Mutating an antibody Fv against a Muricomes intestini dehydrogenase

The target was a short subunit dehydrogenase from Muricomes intestini, or possibly one domain of it. The site faced by the antibody combined helices and a strand, with many charged and polar side chains.

Target sequence: MKTMLIAGAGKGLGLSLAKAFGKEGFQIALIARNEEKLQSMVKELQDQGIEASYYPADLTKKEAVENAVADIKEKYGSIDVLELSPVPTTAPPRHSGECYGGKCYGAL

Starting Fv: VH: QVQLVQSGAEVRKPGASVKVSCKASGDISNLRRASWVRQAPGQGLEWMGGIYPPSGKTNYAQAFQGRVTITANESTSTAYMELSSLRSEDTAIYYCAREIRGRLGLAYWGAGTLVTVSS VL: DIQMTQSPSTLSASIGDRVTITCRASEGIYNDLAWYQQKPGKAPKLLIYKASTLQSGAPSRFSGSGSGTDFTLTISSLQPDDFATYYCQQYLLIPLTFGGGTKLEIK

Modelled complex:
């Protein structure tokens, strides 16, 4: 089974993508700061028969992101697809080069 | 390995408060949420709430909302649970328990702290 | 909140018996289900996580099965050390919730 990670998850595009990939057999891991919002997203995915788990973490804190990724890999084995939702101006740790509004920032 | 050491037994009168501590020691790098679980005499397990120590974010079960406060001191690896407005029904053993990497349930448990509430 | 219904509440069995304890979640929890063993005067001990994964150090006679809403803990051949109370617990969503427990007694 393949795993999709959505970093900076919110109720808009992130949840819509999670539903689309979940219908294709992906299990979904959600990272964001707000645990209550994450729980509601997991419940929406659950109601559609999509396996999901959440990982409260501040994407601007490197250690928190590293712990969340380690937890996801421990639960699911691998991360096959990464979706990064738009984030505040504070730059978080990144796995590879990322671009926002036409500007690209360095990788981790 | 990890050890969770809880503070000693407490006796209180109705209306008072109690604060229980839980210190983690050993290889604590994989610990995640600290949870508090109580067990009244002859009864089952009841989750009260928990805390993520680095962020200080807390969640409480609705039955305890407004009466329980959970805090943590990350520099001492210690979590605390304070229960206010005590009633005789709060007589119970209060366990601290820790989640670990991977969201695999409550992997480590303290030995429990008996809190007795009597007039 | 996700309610966990555990049955039976008390079970009498003899050494060597095969024992089955059931747990039902009020809504789907995938495999985010743990089983705990508790002996009198002791803290609960994690026995099984992810519904069927045996915790390190737990005896191989314990097994878990199920997914979604219906789960089972099985002891293949009951031993003296197995007389205890067993709890299931979901950890998909906060609040974390436990079943009411099953006390396993000597017949």

All effects on binding described here, and all structures, were computed rather than measured. HC and LC mark the antibody's heavy and light chains, numbered sequentially rather than by an antibody scheme, and residues without a chain label belong to the target. Each variant was compared with the parent sequence, the best design up to that point, and a mutation was carried forward only where stated.

1. LC L93->A shortened a CDR-L3 leucine that rested against Q39 and V42 on a target helix. The variant scored far below the parent sequence, and no reliable binding pose emerged. Alanine's lone methyl group probably could not cover the surface that leucine had reached.

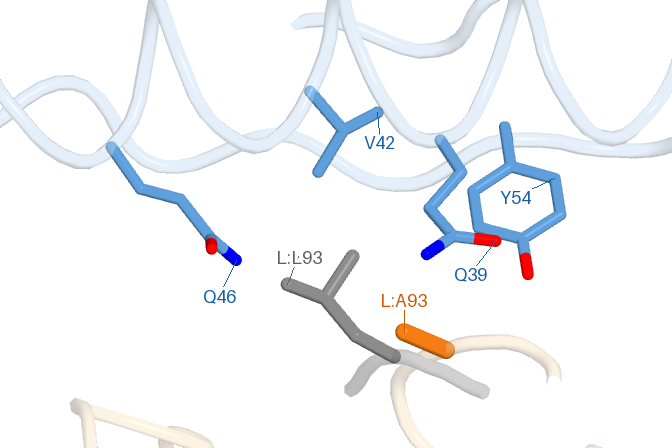
LC L93->A near target Q39 and V42, with the old side chain gray, the new one orange and target residues blue. Throughout, dashed lines are the polar contacts of just the one model drawn; the text counts only contacts that most of the models share.

2. HC R32->K exchanged a CDR-H1 arginine that lay against N67 and D71 and formed a salt bridge with the latter. The predicted loss was large, and the complex could not be modelled with confidence. Lysine kept the positive charge, so arginine's longer reach or flat guanidinium group may have mattered.

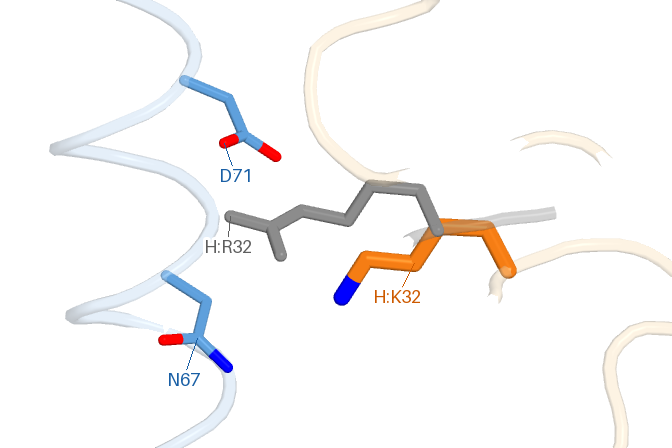
HC R32->K beside target N67 and D71.

3. HC R32->F put an aromatic ring in place of the same arginine at N67 and D71. This variant ranked far worse, with no dependable placement on the target. Phenylalanine offers a flat surface but cannot pair with a carboxylate, which probably left D71 without a suitable partner.

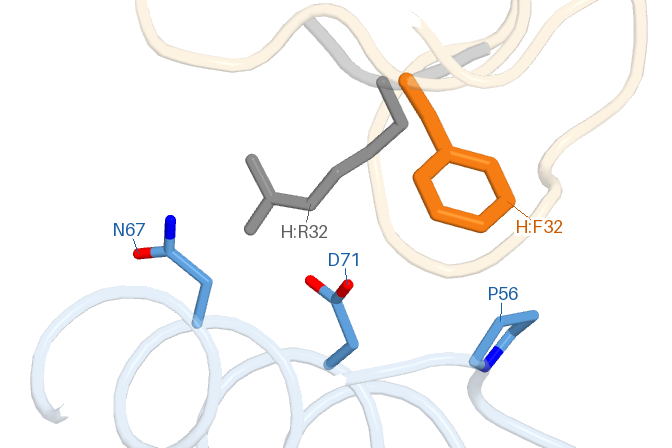
HC R32->F with target P56, N67 and D71.

4. LC D32->Y replaced the CDR-L1 aspartate that formed a salt bridge with K75. The variant was predicted to bind much worse, and its pose was uncertain. Removing the negative charge, adding a bulky ring, or both could have been responsible.

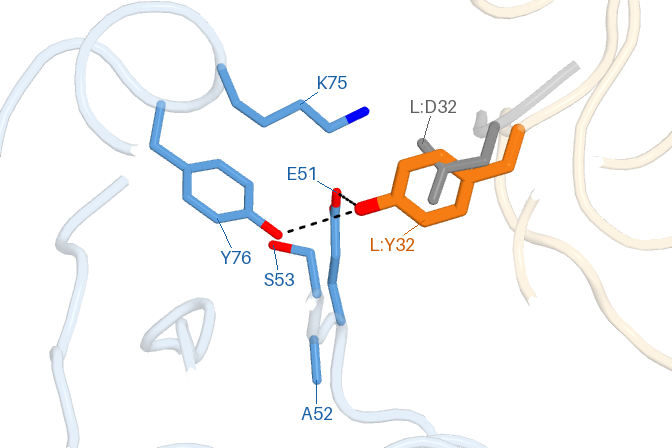
LC D32->Y near target E51, S53 and K75.

5. LC Y30->M changed a CDR-L1 tyrosine that lay across Q46, I50 and E51 and hydrogen-bonded to the backbones of Q46 and I50. It scored below the parent sequence. Methionine touched the same residues without those hydrogen bonds, and LC L93 lost contact with V42. A flexible chain may have fitted this junction of helix and loop less snugly than a ring.

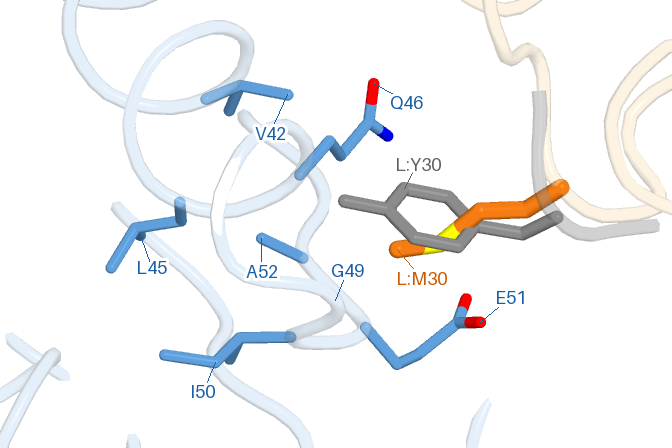
LC Y30->M against target Q46, I50 and E51.

6. HC R101->H altered a CDR-H3 arginine that stretched along A70, D71 and E74. A large predicted loss followed, with no trustworthy model of the complex. Histidine, shorter and mostly neutral, was probably a poor match for this acidic helix face.

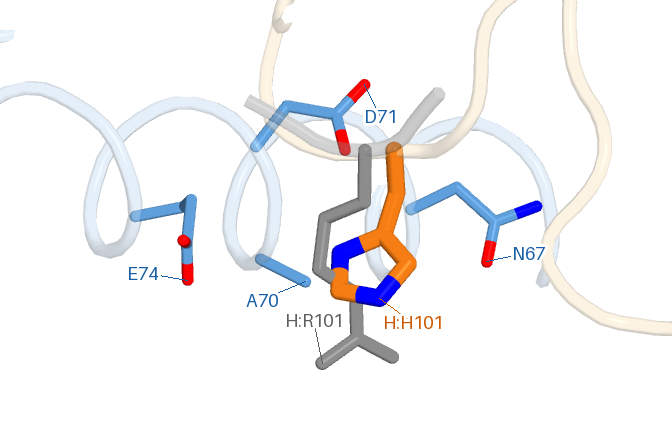
HC R101->H alongside target A70, D71 and E74.

7. HC L104->I moved the branch point of a CDR-H3 leucine that only grazed E74. The variant ranked far worse and could not be placed reliably. So faint a contact did not explain the result, although branching next to the backbone might have disturbed the loop's shape.

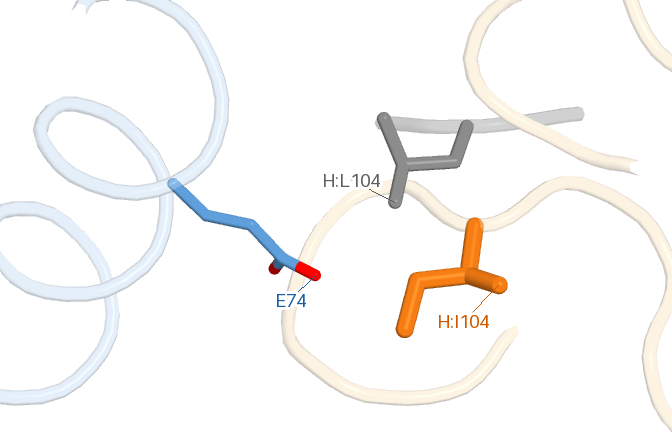
HC L104->I near target E74.

8. HC L104->P substituted proline for that leucine at the edge of E74. It scored far below the parent sequence, and its binding geometry remained unresolved. Proline restricts the backbone and removes its amide hydrogen. Together with the isoleucine result, this suggested that leucine supported the conformation of CDR-H3.

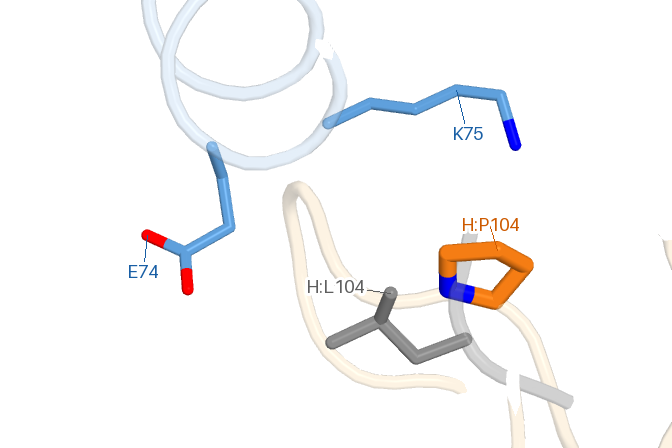
HC L104->P laid onto the earlier design's pose, with target E74 and K75.

9. HC R32->H placed an imidazole where arginine had touched N67 and paired with D71. Predicted binding was much worse, and no convincing pose was found. Histidine probably lacked both the length and the steady charge to maintain the salt bridge.

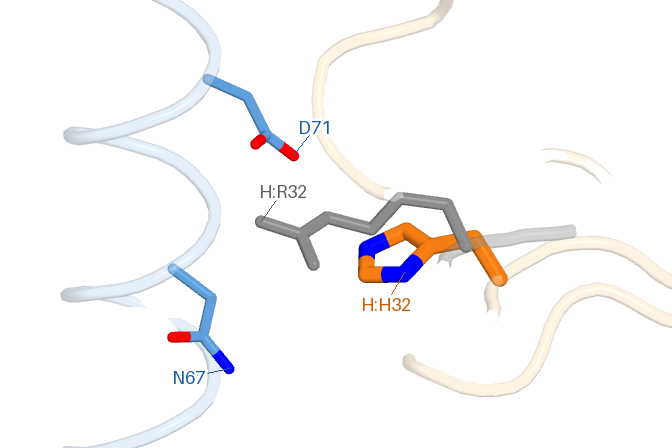
HC R32->H next to target N67 and D71.

10. LC L93->Q swapped the leucine over Q39 and V42 for a polar side chain of similar size. The variant ranked far worse, leaving no reliable contacts to inspect. Read alongside alanine, it implied that this position needed nonpolar character as well as bulk.

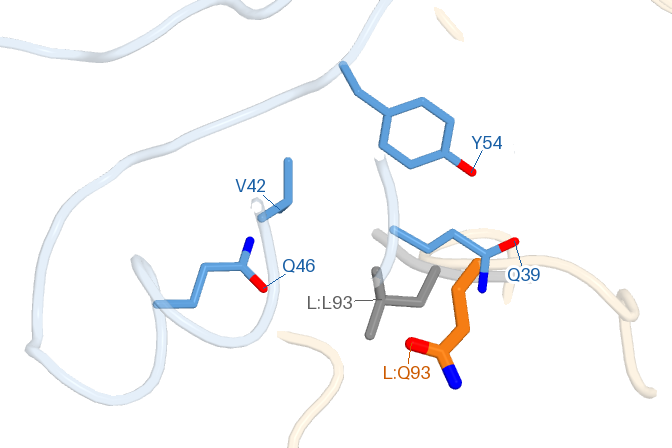
LC L93->Q with target Q39, V42, Q46 and Y54.

11. LC Y30->F removed the hydroxyl from the tyrosine that covered Q46, I50 and E51 and hydrogen-bonded to the target backbone. The variant scored above the parent sequence and took its place. Phenylalanine kept the packing and extended it to G49, while LC E27 gained a hydrogen bond to Q46 and LC L92 settled against that same glutamine. Since methionine also lacked the hydroxyl yet ranked worse, the ring appeared to be the useful feature.

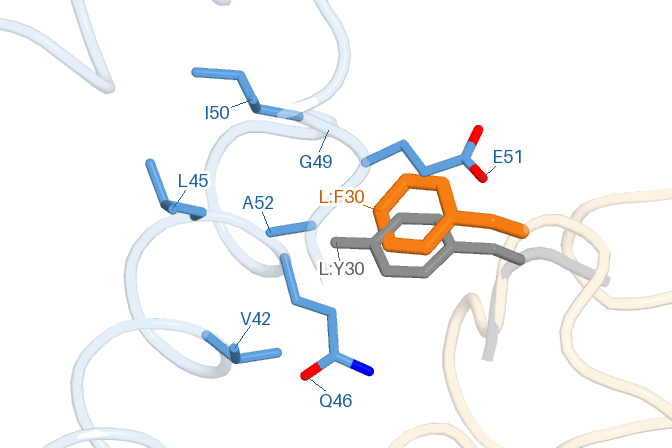
LC Y30->F against target Q46, G49, I50 and E51.

12. HC R32->Y introduced a phenol in place of the arginine contacting N67 and D71. The result was a large predicted loss. Tyrosine merely brushed P56, HC Y52 lost contact with that proline, and HC R101 left A70. New salt bridges joined HC R101 to D71 and HC K57 to E36, and LC L93 reached K43, but these apparently could not make up for the missing arginine.

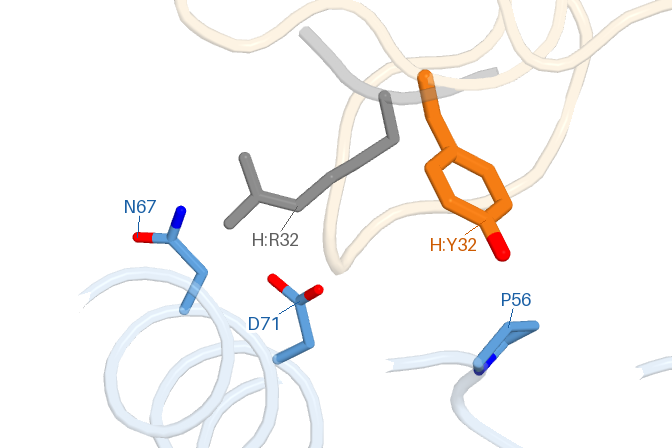
HC R32->Y near target P56, N67 and D71.

13. HC Y52->N replaced a CDR-H2 tyrosine that leaned on P56. The variant ranked about the same, and the parent sequence was kept. Asparagine made only glancing contact with E35, while LC K50 gained a hydrogen bond to the K75 backbone. Either the ring contributed little or the new bond offset its loss.

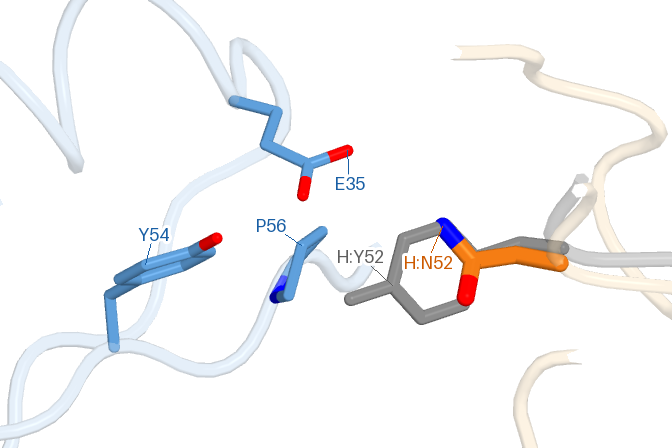
HC Y52->N with target E35, Y54 and P56.

14. LC D32->E lengthened the aspartate that paired with K75 and sat near the like-charged E51. This variant was predicted to bind far worse. Glutamate kept the salt bridge and lay against K75, but LC F30 lost G49, the LC E27 hydrogen bond to Q46 disappeared, and LC L92 came away from Q46. The extra methylene may have displaced the neighbouring light-chain contacts.

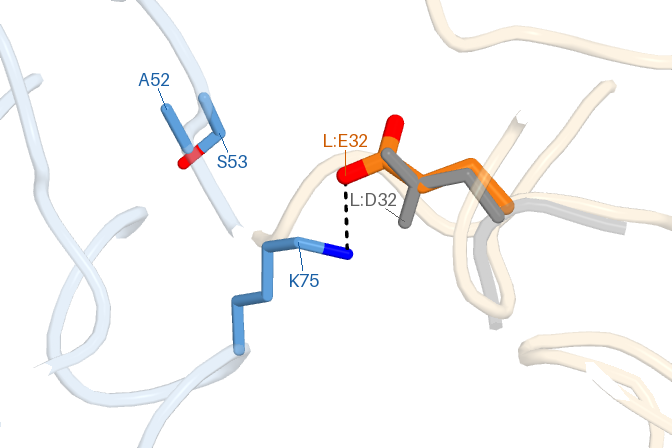
LC D32->E beside target A52, S53 and K75.

15. LC I94->L reshaped a CDR-L3 residue that touched Q39 and hydrogen-bonded to it through its own backbone. It brought a predicted gain and joined LC F30 in the parent sequence. Leucine preserved both interactions, and the adjacent LC L93 now reached K43. Moving the branch away from the backbone may have let the loop sit better on the helix.

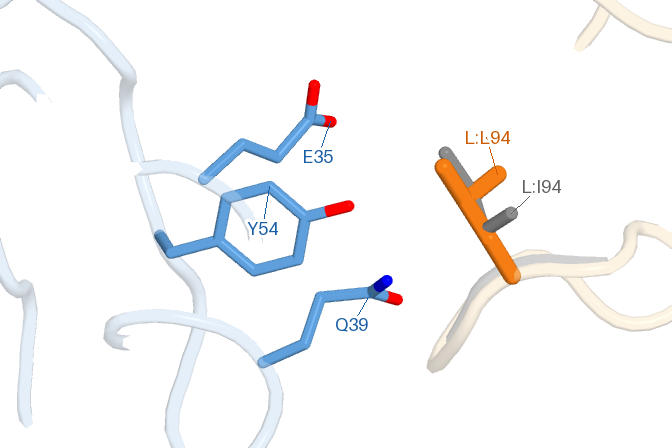
LC I94->L near target E35, Q39 and Y54.

16. LC E27->R reversed the charge of a CDR-L1 glutamate that formed a salt bridge with K43 and a hydrogen bond with Q46. The variant ranked worse. Arginine kept the Q46 bond and paired with D47 instead, and LC D32 was no longer close to E51. However, LC L92 lost Q46 and HC Y52 lost P56, so the new pairing seemed not to repay the contacts given up.

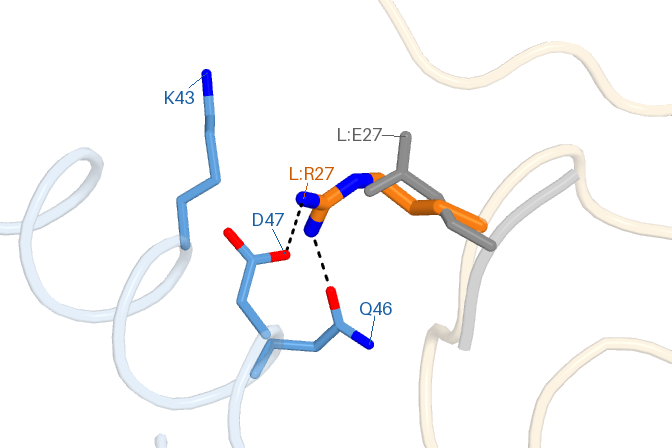
LC E27->R with target K43, Q46 and D47.

17. HC K57->S shortened a CDR-H2 lysine that had no consistent target contact. The variant was predicted to bind better and became the parent sequence. Serine nestled against E35 and hydrogen-bonded to it, although HC R101 lost its packing with A70 and E74 and a salt bridge to E74. A short hydrogen-bond donor probably suited this spot better than a long, mobile chain.

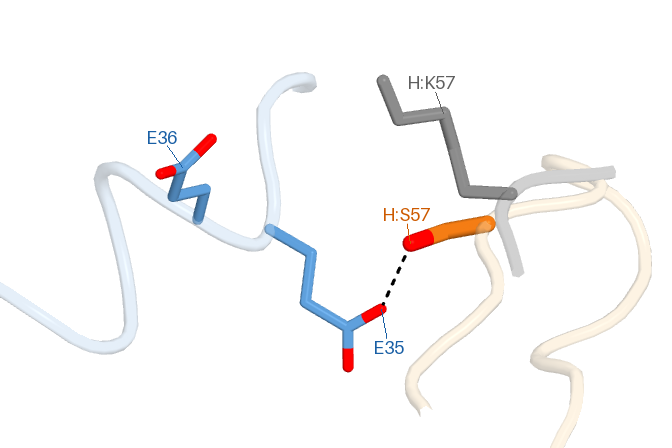
HC K57->S beside target E35 and E36.

The best design combined LC Y30->F / LC I94->L / HC K57->S. It ranked far better than the starting Fv, with a confidently predicted interface.

Final Fv: VH: QVQLVQSGAEVRKPGASVKVSCKASGDISNLRRASWVRQAPGQGLEWMGGIYPPSGSTNYAQAFQGRVTITANESTSTAYMELSSLRSEDTAIYYCAREIRGRLGLAYWGAGTLVTVSS VL: DIQMTQSPSTLSASIGDRVTITCRASEGIFNDLAWYQQKPGKAPKLLIYKASTLQSGAPSRFSGSGSGTDFTLTISSLQPDDFATYYCQQYLLLPLTFGGGTKLEIK

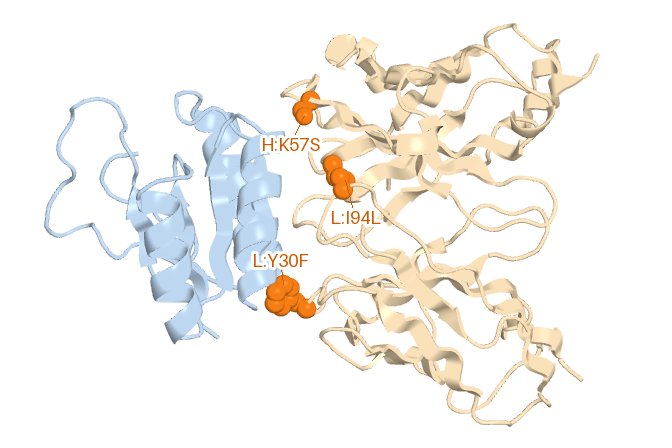
The final complex, with the target pale blue, the antibody pale orange and side chains that differ from the start as orange spheres.

Against this target, the predictions favored close light-chain packing flanked by well-fitted charges. The packing called for a plain aromatic ring at LC 30 over Q46 and the G49 to E51 loop, leucine at LC 93 against Q39, V42 and K43, and leucine over isoleucine at LC 94. The preferred charges were arginine at HC 32 and HC 101 near D71, aspartate at LC 32 for K75, and glutamate at LC 27 for K43. A small hydroxyl side chain at HC 57 suited E35. HC R33 on E35, HC R103 on Y54 and Y55, and LC G28 and LC L92 on Q46 also formed part of the modelled interface but were never varied, while HC 52 tolerated asparagine.

The predictions disfavored shrinking LC 93 or making it polar, giving up the ring at LC 30, reversing the charge at LC 27, and placing isoleucine or proline at HC 104. Keeping a charge was not enough either: lysine at HC 32 and glutamate at LC 32 both brought large predicted losses, suggesting that this site needed length and shape to match as well.